# Shaping a minibinder against a bacterial pyruvate carboxyltransferase domain

The target is a bacterial protein containing a pyruvate carboxyltransferase domain.

Target sequence: MNLPKKVTIVEVGPRDGFQNERQFIPTEKKIEIVNALARAGLMNIQVSSVVHPKAVPQLADADEVMAKIDRLPGVSYRLLAPNMKGVQRALALKPDKINLMMSVTESHNRSNANRSIEESLKEFETLVPMILEKGIAVSGGMACGFGCPFEGKVAVAQLERVADRYVAIGIKGVGLADTVGFASPKQVYDTVAHLLDKYPDVQWLLHLHNHRDLALANILAAMQAGITQFDAAIGGLGGCPYAPNAAGNVATEDLVNMLAEMGIETGVDLDALLQVAEMVRQVIPHPLNSALLKAGKPWILAKAPDCQTKIG

Starting binder, a helical design of 63 residues: MLPDFPEELRAEIAMDILTNFLMVQGDEGPSAELLDAVADEATKFDSEEVKRQARQKVEDFLA

Modelled complex:
Amino acid sequence: MNLPKKVTIVEVGPRDGFQNERQFIPTEKKIEIVNALARAGLMNIQVSSVVHPKAVPQLADADEVMAKIDRLPGVSYRLLAPNMKGVQRALALKPDKINLMMSVTESHNRSNANRSIEESLKEFETLVPMILEKGIAVSGGMACGFGCPFEGKVAVAQLERVADRYVAIGIKGVGLADTVGFASPKQVYDTVAHLLDKYPDVQWLLHLHNHRDLALANILAAMQAGITQFDAAIGGLGGCPYAPNAAGNVATEDLVNMLAEMGIETGVDLDALLQVAEMVRQVIPHPLNSALLKAGKPWILAKAPDCQTKIG
Amino acid sequence: MLPDFPEELRAEIAMDILTNFLMVQGDEGPSAELLDAVADEATKFDSEEVKRQARQKVEDFLA
Repeated sequence: MNLPKKVTIVEVGPRDGFQNERQFIPTEKKIEIVNALARAGLMNIQVSSVVHPKAVPQLADADEVMAKIDRLPGVSYRLLAPNMKGVQRALALKPDKINLMMSVTESHNRSNANRSIEESLKEFETLVPMILEKGIAVSGGMACGFGCPFEGKVAVAQLERVADRYVAIGIKGVGLADTVGFASPKQVYDTVAHLLDKYPDVQWLLHLHNHRDLALANILAAMQAGITQFDAAIGGLGGCPYAPNAAGNVATEDLVNMLAEMGIETGVDLDALLQVAEMVRQVIPHPLNSALLKAGKPWILAKAPDCQTKIG
Repeated sequence: MLPDFPEELRAEIAMDILTNFLMVQGDEGPSAELLDAVADEATKFDSEEVKRQARQKVEDFLA
């Protein structure tokens, strides 16, 4: 197998994982969880998003969370900002990175961002210099990177259209999202191998959803092609309350466990991470999708029972 | 495309459309009529419970 020595995990639980939870998670608990994630060795944390507070009430406390977390040295604390207003708020909070996001299909971008692809790209041409001038890093997300619920298959040319413009405006980190869990391992390998070859100076990250139980297989395929950065959510959060059987993000603890068993470094202390997952379980009013929380760590052994020959 | 999806995935997609539309609204946000139209269009193939929850989300946004 062609495997990297090290993988970077971006923890998206505090943003993507929490945002659709109907029960408000107390702000103090969010701060404790973010701090605990960093102490567990997660060096890249998407803390929140700066969006209209009534659109995502769960994340209305983004400013307070950013102000009160410990901000450990070497940890990148990131904010998602969908537009000019969000970026202006995010800049005041002085994150280490701002995540921008758009879709690679017109249908998805018009319905989800209320913009054509060209309109989003022109807005980003204004936003990116504003962010970089403040000394803050920027990434560009690409939703529907492996398929669109409205248009179906996505041609590589559609990815290149957005990627070319991202590079031209100075975005060096690009995230591909599997928005509705359409990705499969061969598709992932072929797509990212092409993009790595065409864009050698871009740092690619994959954001893979687990709707069809393929997220870890897709991560393996992506690593074999050369991808070394992935989003994950503590506890496997990020499902949809309106789709109770739908899986959310890949669980950070499941990914960390898989990589550790493969001898791939992450910098994450799995025991500490499982304590954070327990903190999350206590504030989330439903079962978590994490396989490791259900099964426990591997290699915990039981004593074999003493069997004796039946007397008689 | 949406009517061909399993019921739960359609609901997820519909509610994501509404949430993402709301997330990008400015200070002079859209009219209540526009928000209701967006919610109705996003959920037109979904159950009455999902439609009710979409309408509730619009009401909470406007409150």

The site is made mostly of target loops, including V51 to V56, P149 and F150, and C240 to A243, plus a helical stretch around N112. The binder meets it with helices 1 and 3 and both chain ends. All structures and outcomes here are computed predictions, and none has been confirmed by experiment.

Each mutant is built on the running best, initially the starting binder. Replaced residues always belong to the binder.

## 1. E8->P and V24->I

In helix 1, E8 touches target A243 and hydrogen-bonds to N245. V24 rests against target P82, with a backbone hydrogen bond to N83.

The E8->P, V24->I variant is predicted to bind much better and becomes the running best. P8 retains only A243, while I24 keeps the backbone bond and trades P82 for target A113. Binder Q25 now engages target A113 and N114, and binder D27 swaps a salt bridge with target K85 for a hydrogen bond to N83. The larger isoleucine may seat this end of the helix better, though proline could also contribute.

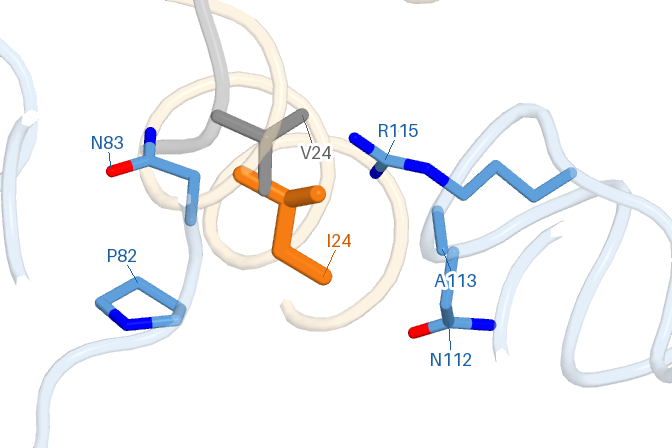
V24->I near target P82, N83 and A113, with the old side chain gray, the new one orange and target residues blue. Each close-up shows one of several predicted models, with close polar atoms joined by dashes; the description keeps to bonds found in a majority of the models.

## 2. L2->M and K57->F

L2, in the opening loop, lies against target F150. K57, in helix 3, only grazes target A55.

The binder bearing L2->M and K57->F is expected to stick far worse than the running best. It has no reliable modelled placement, so contacts cannot explain the loss or assign it to either replacement.

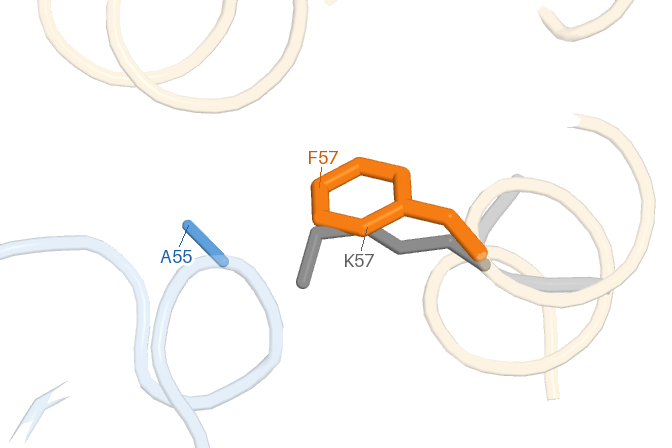
K57->F beside target A55, with the mutant laid onto the earlier design's pose.

## 3. E12->L and A63->I

E12, in helix 1, hydrogen-bonds to target H211 and touches C240. The terminal A63 makes a backbone hydrogen bond to target K54.

The computed verdict on E12->L with A63->I is greatly reduced binding. The mutant's position on the target is uncertain. Leucine's side chain cannot hydrogen-bond to histidine, a plausible cost, but A63->I may share the blame.

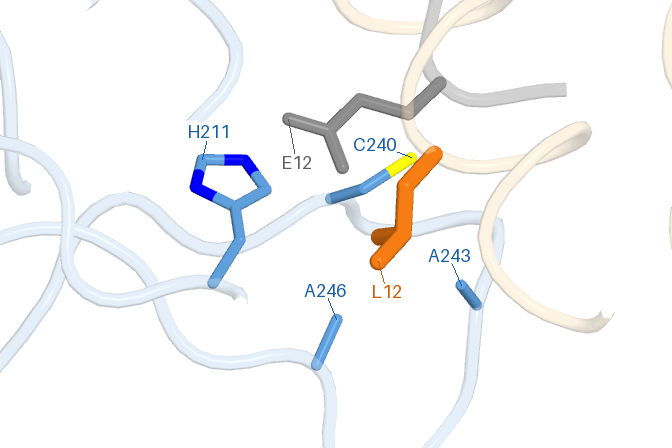
E12->L among target H211, C240, A243 and A246.

## 4. L22->I and I24->Y

In helix 1, L22 touches target A55, while I24 meets target A113 and N83.

With L22->I and I24->Y in place, predicted binding falls steeply. No trustworthy arrangement of the complex emerges. Tyrosine may be too bulky here, or isoleucine's branching near the backbone may fit poorly where leucine sat.

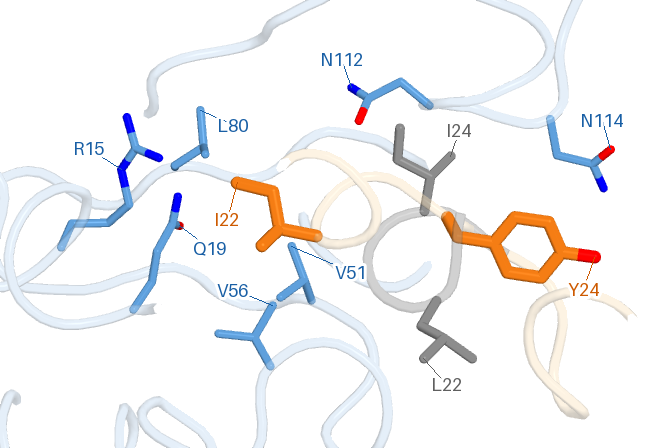
I24->Y and L22->I, with target residues including V51, V56, L80 and N112.

## 5. Q25->N and D46->T

Q25, in helix 1, hydrogen-bonds to the backbone of target A113 and touches N114. D46 sits in a loop without lasting target contact.

The Q25->N, D46->T variant is predicted to bind better and takes over as the running best. N25 keeps the A113 bond and adds one to target R115, which also forms a salt bridge with binder E28. Binder D27 gains contact with target H52. The shorter amide probably suits this polar patch, although an indirect effect of T46, still off the interface, is possible.

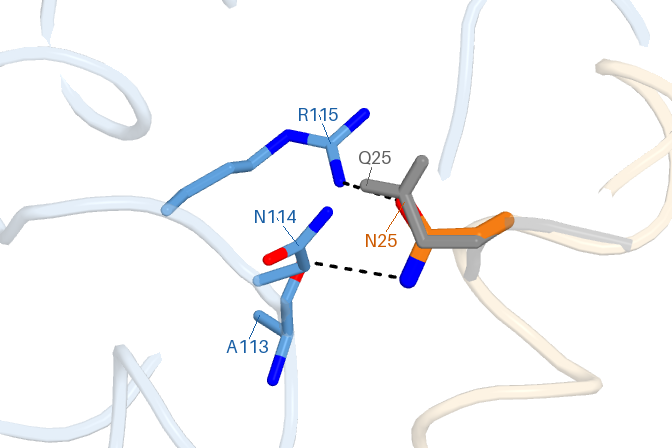
Q25->N beside target A113, N114 and R115.

## 6. F21->D and M23->F

F21, in helix 1, leans on target N114 and shares a backbone-to-backbone hydrogen bond with N112. M23 nestles against target V51 and V56.

The binder bearing F21->D and M23->F is modelled to stick much worse than the running best, and cannot be placed with confidence. Aspartate gives up a broad aromatic surface, while a rigid ring may not fit where methionine bends between valines. Either could account for the loss.

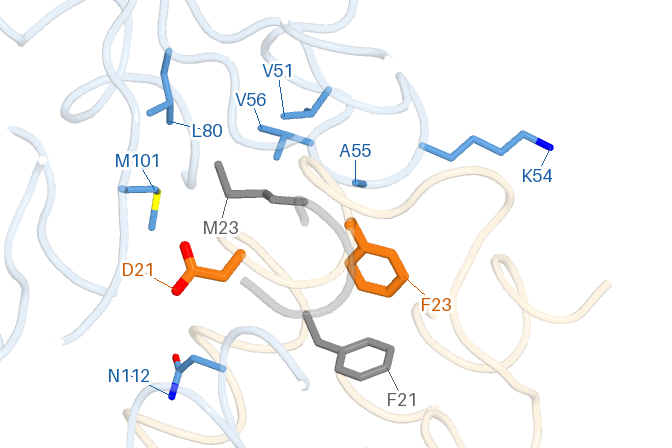
M23->F and F21->D laid onto the earlier design's pose, near target V51, V56 and N112.

## 7. F5->L and I17->D

F5, in the opening loop, contacts target P149 and F182. I17, in helix 1, touches target S111 and F150.

The predicted verdict on F5->L with I17->D is reduced binding. L5 has no persistent partner. D17 stays against F150 and hydrogen-bonds to target N112, but binder N25 loses its bond to target A113. The new bond apparently cannot repay these losses, and a charge is a poor neighbour for phenylalanine.

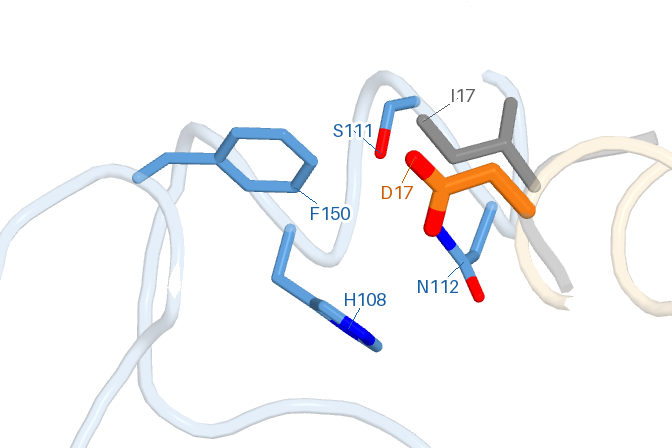
I17->D among target H108, S111, N112 and F150.

## 8. I17->V and F21->A

I17 spans target S111 and F150, while F21 meets target N112 and N114.

With I17->V and F21->A in place, computed binding falls. V17 retains S111 but no longer reaches F150. A21 preserves the backbone bond to N112 and loses N114. Both replacements shrink a side chain, so lost packing is the likely cause.

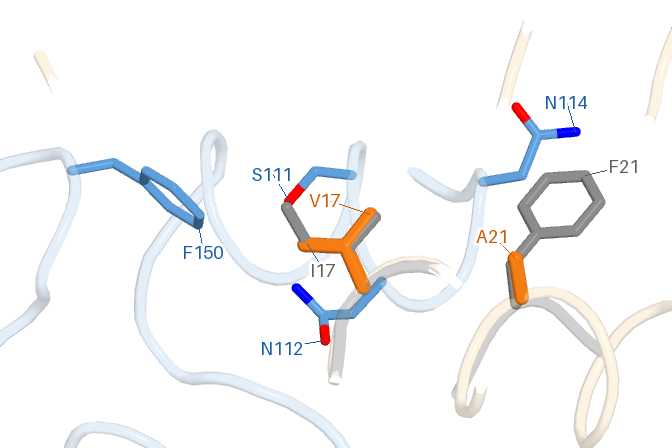
I17->V and F21->A with target S111, N112, N114 and F150.

## 9. I13->L and K57->E

I13, in helix 1, sits against the nonpolar target residues P149, F150 and V180. K57 brushes target A55.

The I13->L, K57->E variant is predicted to bind far worse. L13 holds only P149. E57 gains a salt bridge with target R22 and a hydrogen bond to Y242, while binder E28 ends up near the like-charged target E123. Poorer packing and repulsion may outweigh the new bonds: a salt bridge alone does not guarantee improvement.

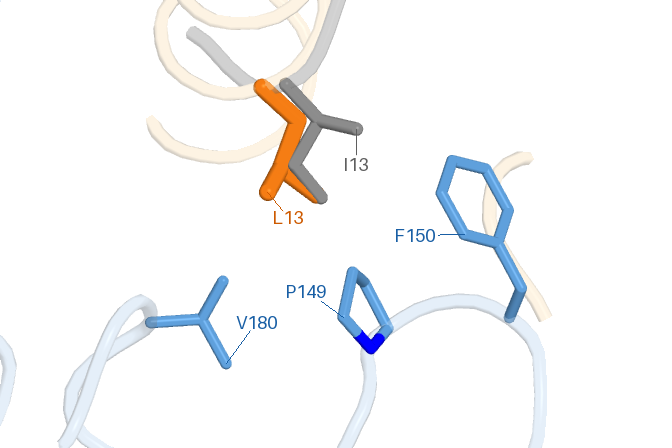
I13->L beside target P149, F150 and V180.

## 10. V50->A and A63->W

V50, in helix 3, has no stable target contact. A63 bonds to target K54 through its backbone.

The binder bearing V50->A and A63->W is expected to stick worse than the running best. A50 stays off the interface, and W63 merely skims K54, although binder K57 gains a hydrogen bond to the backbone of target A55. The bulky ring may displace the terminal bond, or alanine may weaken the binder's own packing.

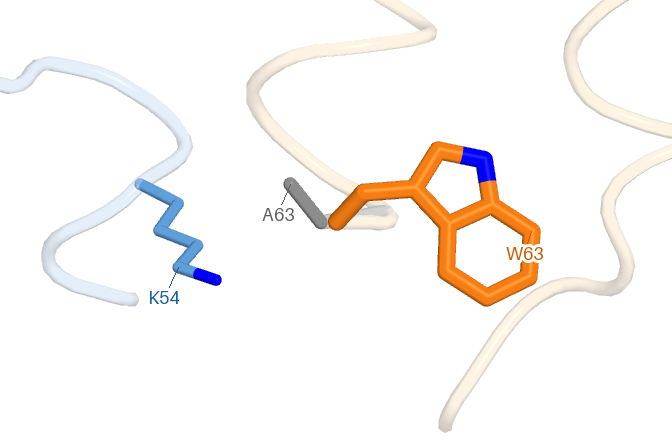
A63->W next to target K54.

## 11. E12->D and I13->L

E12 engages target H211 and C240, and its neighbour I13 covers target P149, F150 and V180.

The modelled verdict on E12->D with I13->L is reduced binding. D12 keeps the hydrogen bond and touches C240, but no longer nestles against H211. L13 again misses V180, and binder D27 loses target H52. Conserving chemistry seems insufficient when length or branching changes. The loss is milder than in mutant 9, hinting that K57->E contributes there.

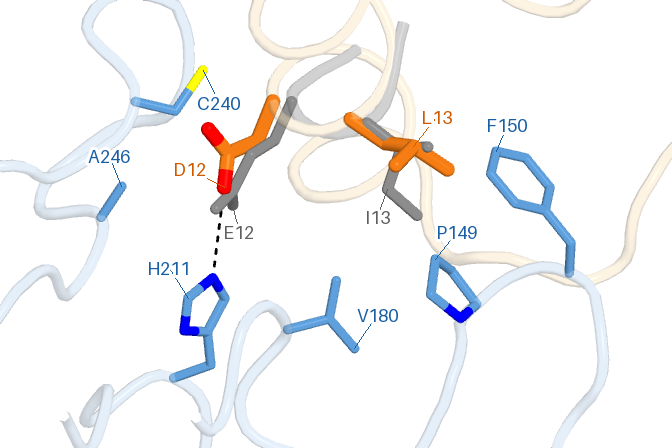
I13->L and E12->D with target P149, F150, V180, H211 and C240.

## 12. E12->K and D27->E

E12 hydrogen-bonds to target H211. D27, in helix 1, touches target H52 and K85, with a backbone hydrogen bond to the latter.

With E12->K and D27->E in place, predicted binding drops. K12 still touches H211 and C240, but hydrogen-bonds to the backbone of target G238 instead. E27 keeps its contacts and adds a salt bridge with target R89. Losing the acid's bond to H211 is the likelier cost, though neither replacement is tested alone.

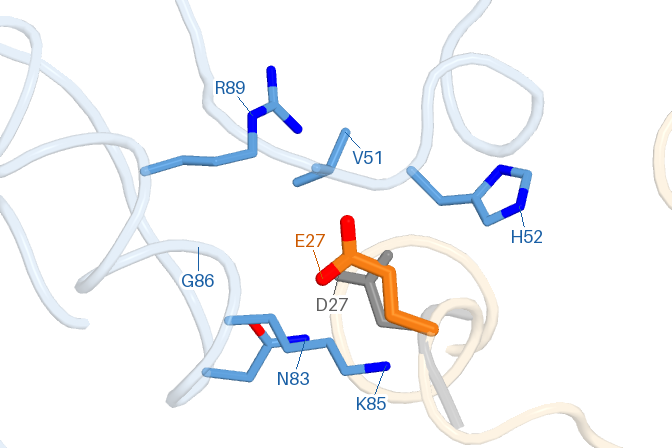
D27->E with target residues including H52, K85 and R89.

## 13. M15->Y and A63->D

M15, in helix 1, lies against target Y242. The backbone of A63 bonds to target K54.

The M15->Y, A63->D variant is predicted to bind about as well, and the running best is retained. Y15 hydrogen-bonds to target N20 and spreads over C240, P241 and Y242. D63 preserves the backbone bond, which needs no particular side chain. The contacts do not explain why the broader interface brings no gain.

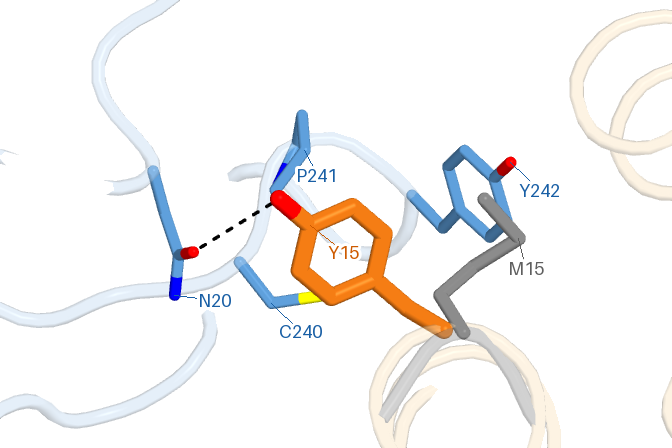
M15->Y among target N20, C240, P241 and Y242.

## 14. M15->Y and Q53->V

M15 and Q53, the latter in helix 3, both touch target Y242.

The binder bearing M15->Y and Q53->V is expected to stick about as well as the running best, and is not carried forward. Both new residues keep Y242, and Y15 adds target C240. This tyrosine seems to accept varied neighbours, provided they offer surface to rest against.

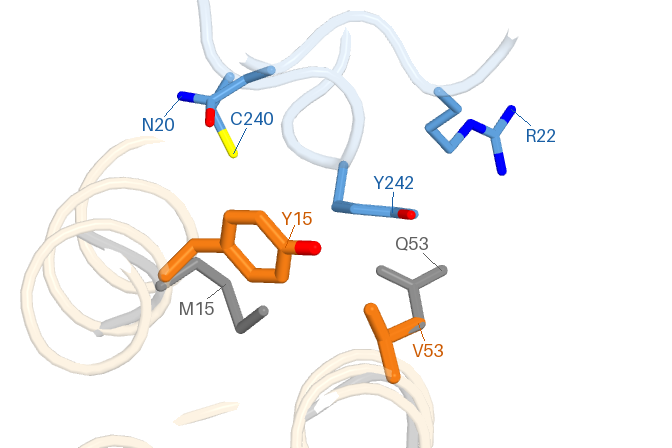
M15->Y and Q53->V with target N20, R22, C240 and Y242.

## 15. D60->Q and F61->Q

In helix 3, D60 lightly contacts target K54, while F61 covers target H52, K54 and A55.

The computed verdict on D60->Q with F61->Q is reduced binding. Q60 hydrogen-bonds to the backbone of K54 and touches target P57. Q61 keeps K54 and bonds to the backbone of A55, but loses H52. These bonds probably cannot replace the aromatic packing, and removing an acid near lysine may also hurt.

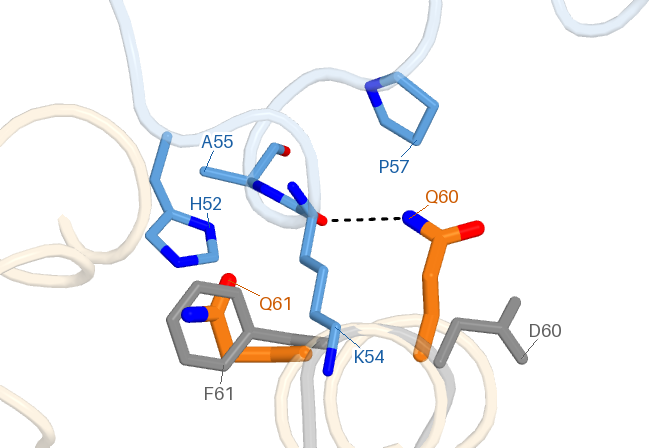
F61->Q and D60->Q with target H52, K54, A55 and P57.

## 16. L9->V and E12->D

L9, in helix 1, sits at the fringe of target H211 and R212. E12 meets target H211 and C240.

With L9->V and E12->D in place, predicted binding falls. V9 has no lasting contact, and D12 again keeps the hydrogen bond while losing packing against H211. That repetition suggests glutamate's length matters, although valine may contribute.

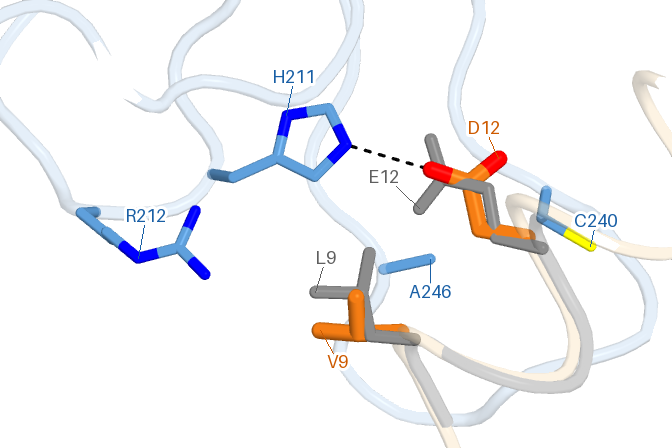
E12->D and L9->V with target H211, R212, C240 and A246.

## What the target wants

The overall best is mutant 5, carrying E8->P, V24->I, Q25->N and D46->T. It is predicted to bind far better than the start, with a confidently modelled interface.

Final sequence: MLPDFPEPLRAEIAMDILTNFLMINGDEGPSAELLDAVADEATKFTSEEVKRQARQKVEDFLA

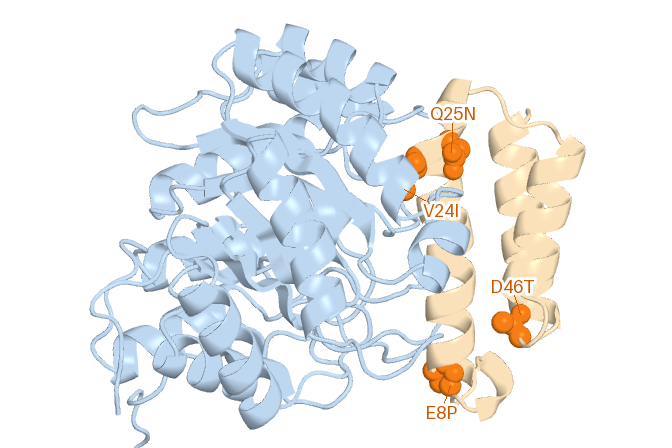
The final complex, with the target pale blue, the binder pale orange and side chains differing from the start as orange spheres.

Because replacements come in pairs, preferences at single positions remain inferences. The predictions favor well-fitted nonpolar side chains on the binder: F5, I13 and I17 around target P149 and F150, M23 against target V51 and V56, and I24 beside target A113. They also favor aromatic rings at binder F21, against target N114, and F61, over target H52 to A55.

The preferred polar contacts are binder E12 reaching target H211, and binder N25 and E28 engaging target R115. Binder positions 15 and 53 appear tolerant, and position 63 accepts alanine or aspartate.

The predictions argue against shortening or removing the acid at binder position 12, shrinking the nonpolar anchors, or trading them for polar groups. Mutants with aromatic rings at binder positions 23, 24, 57 or 63 also fare poorly. Extra hydrogen bonds and salt bridges seem a poor bargain here when existing packing is lost.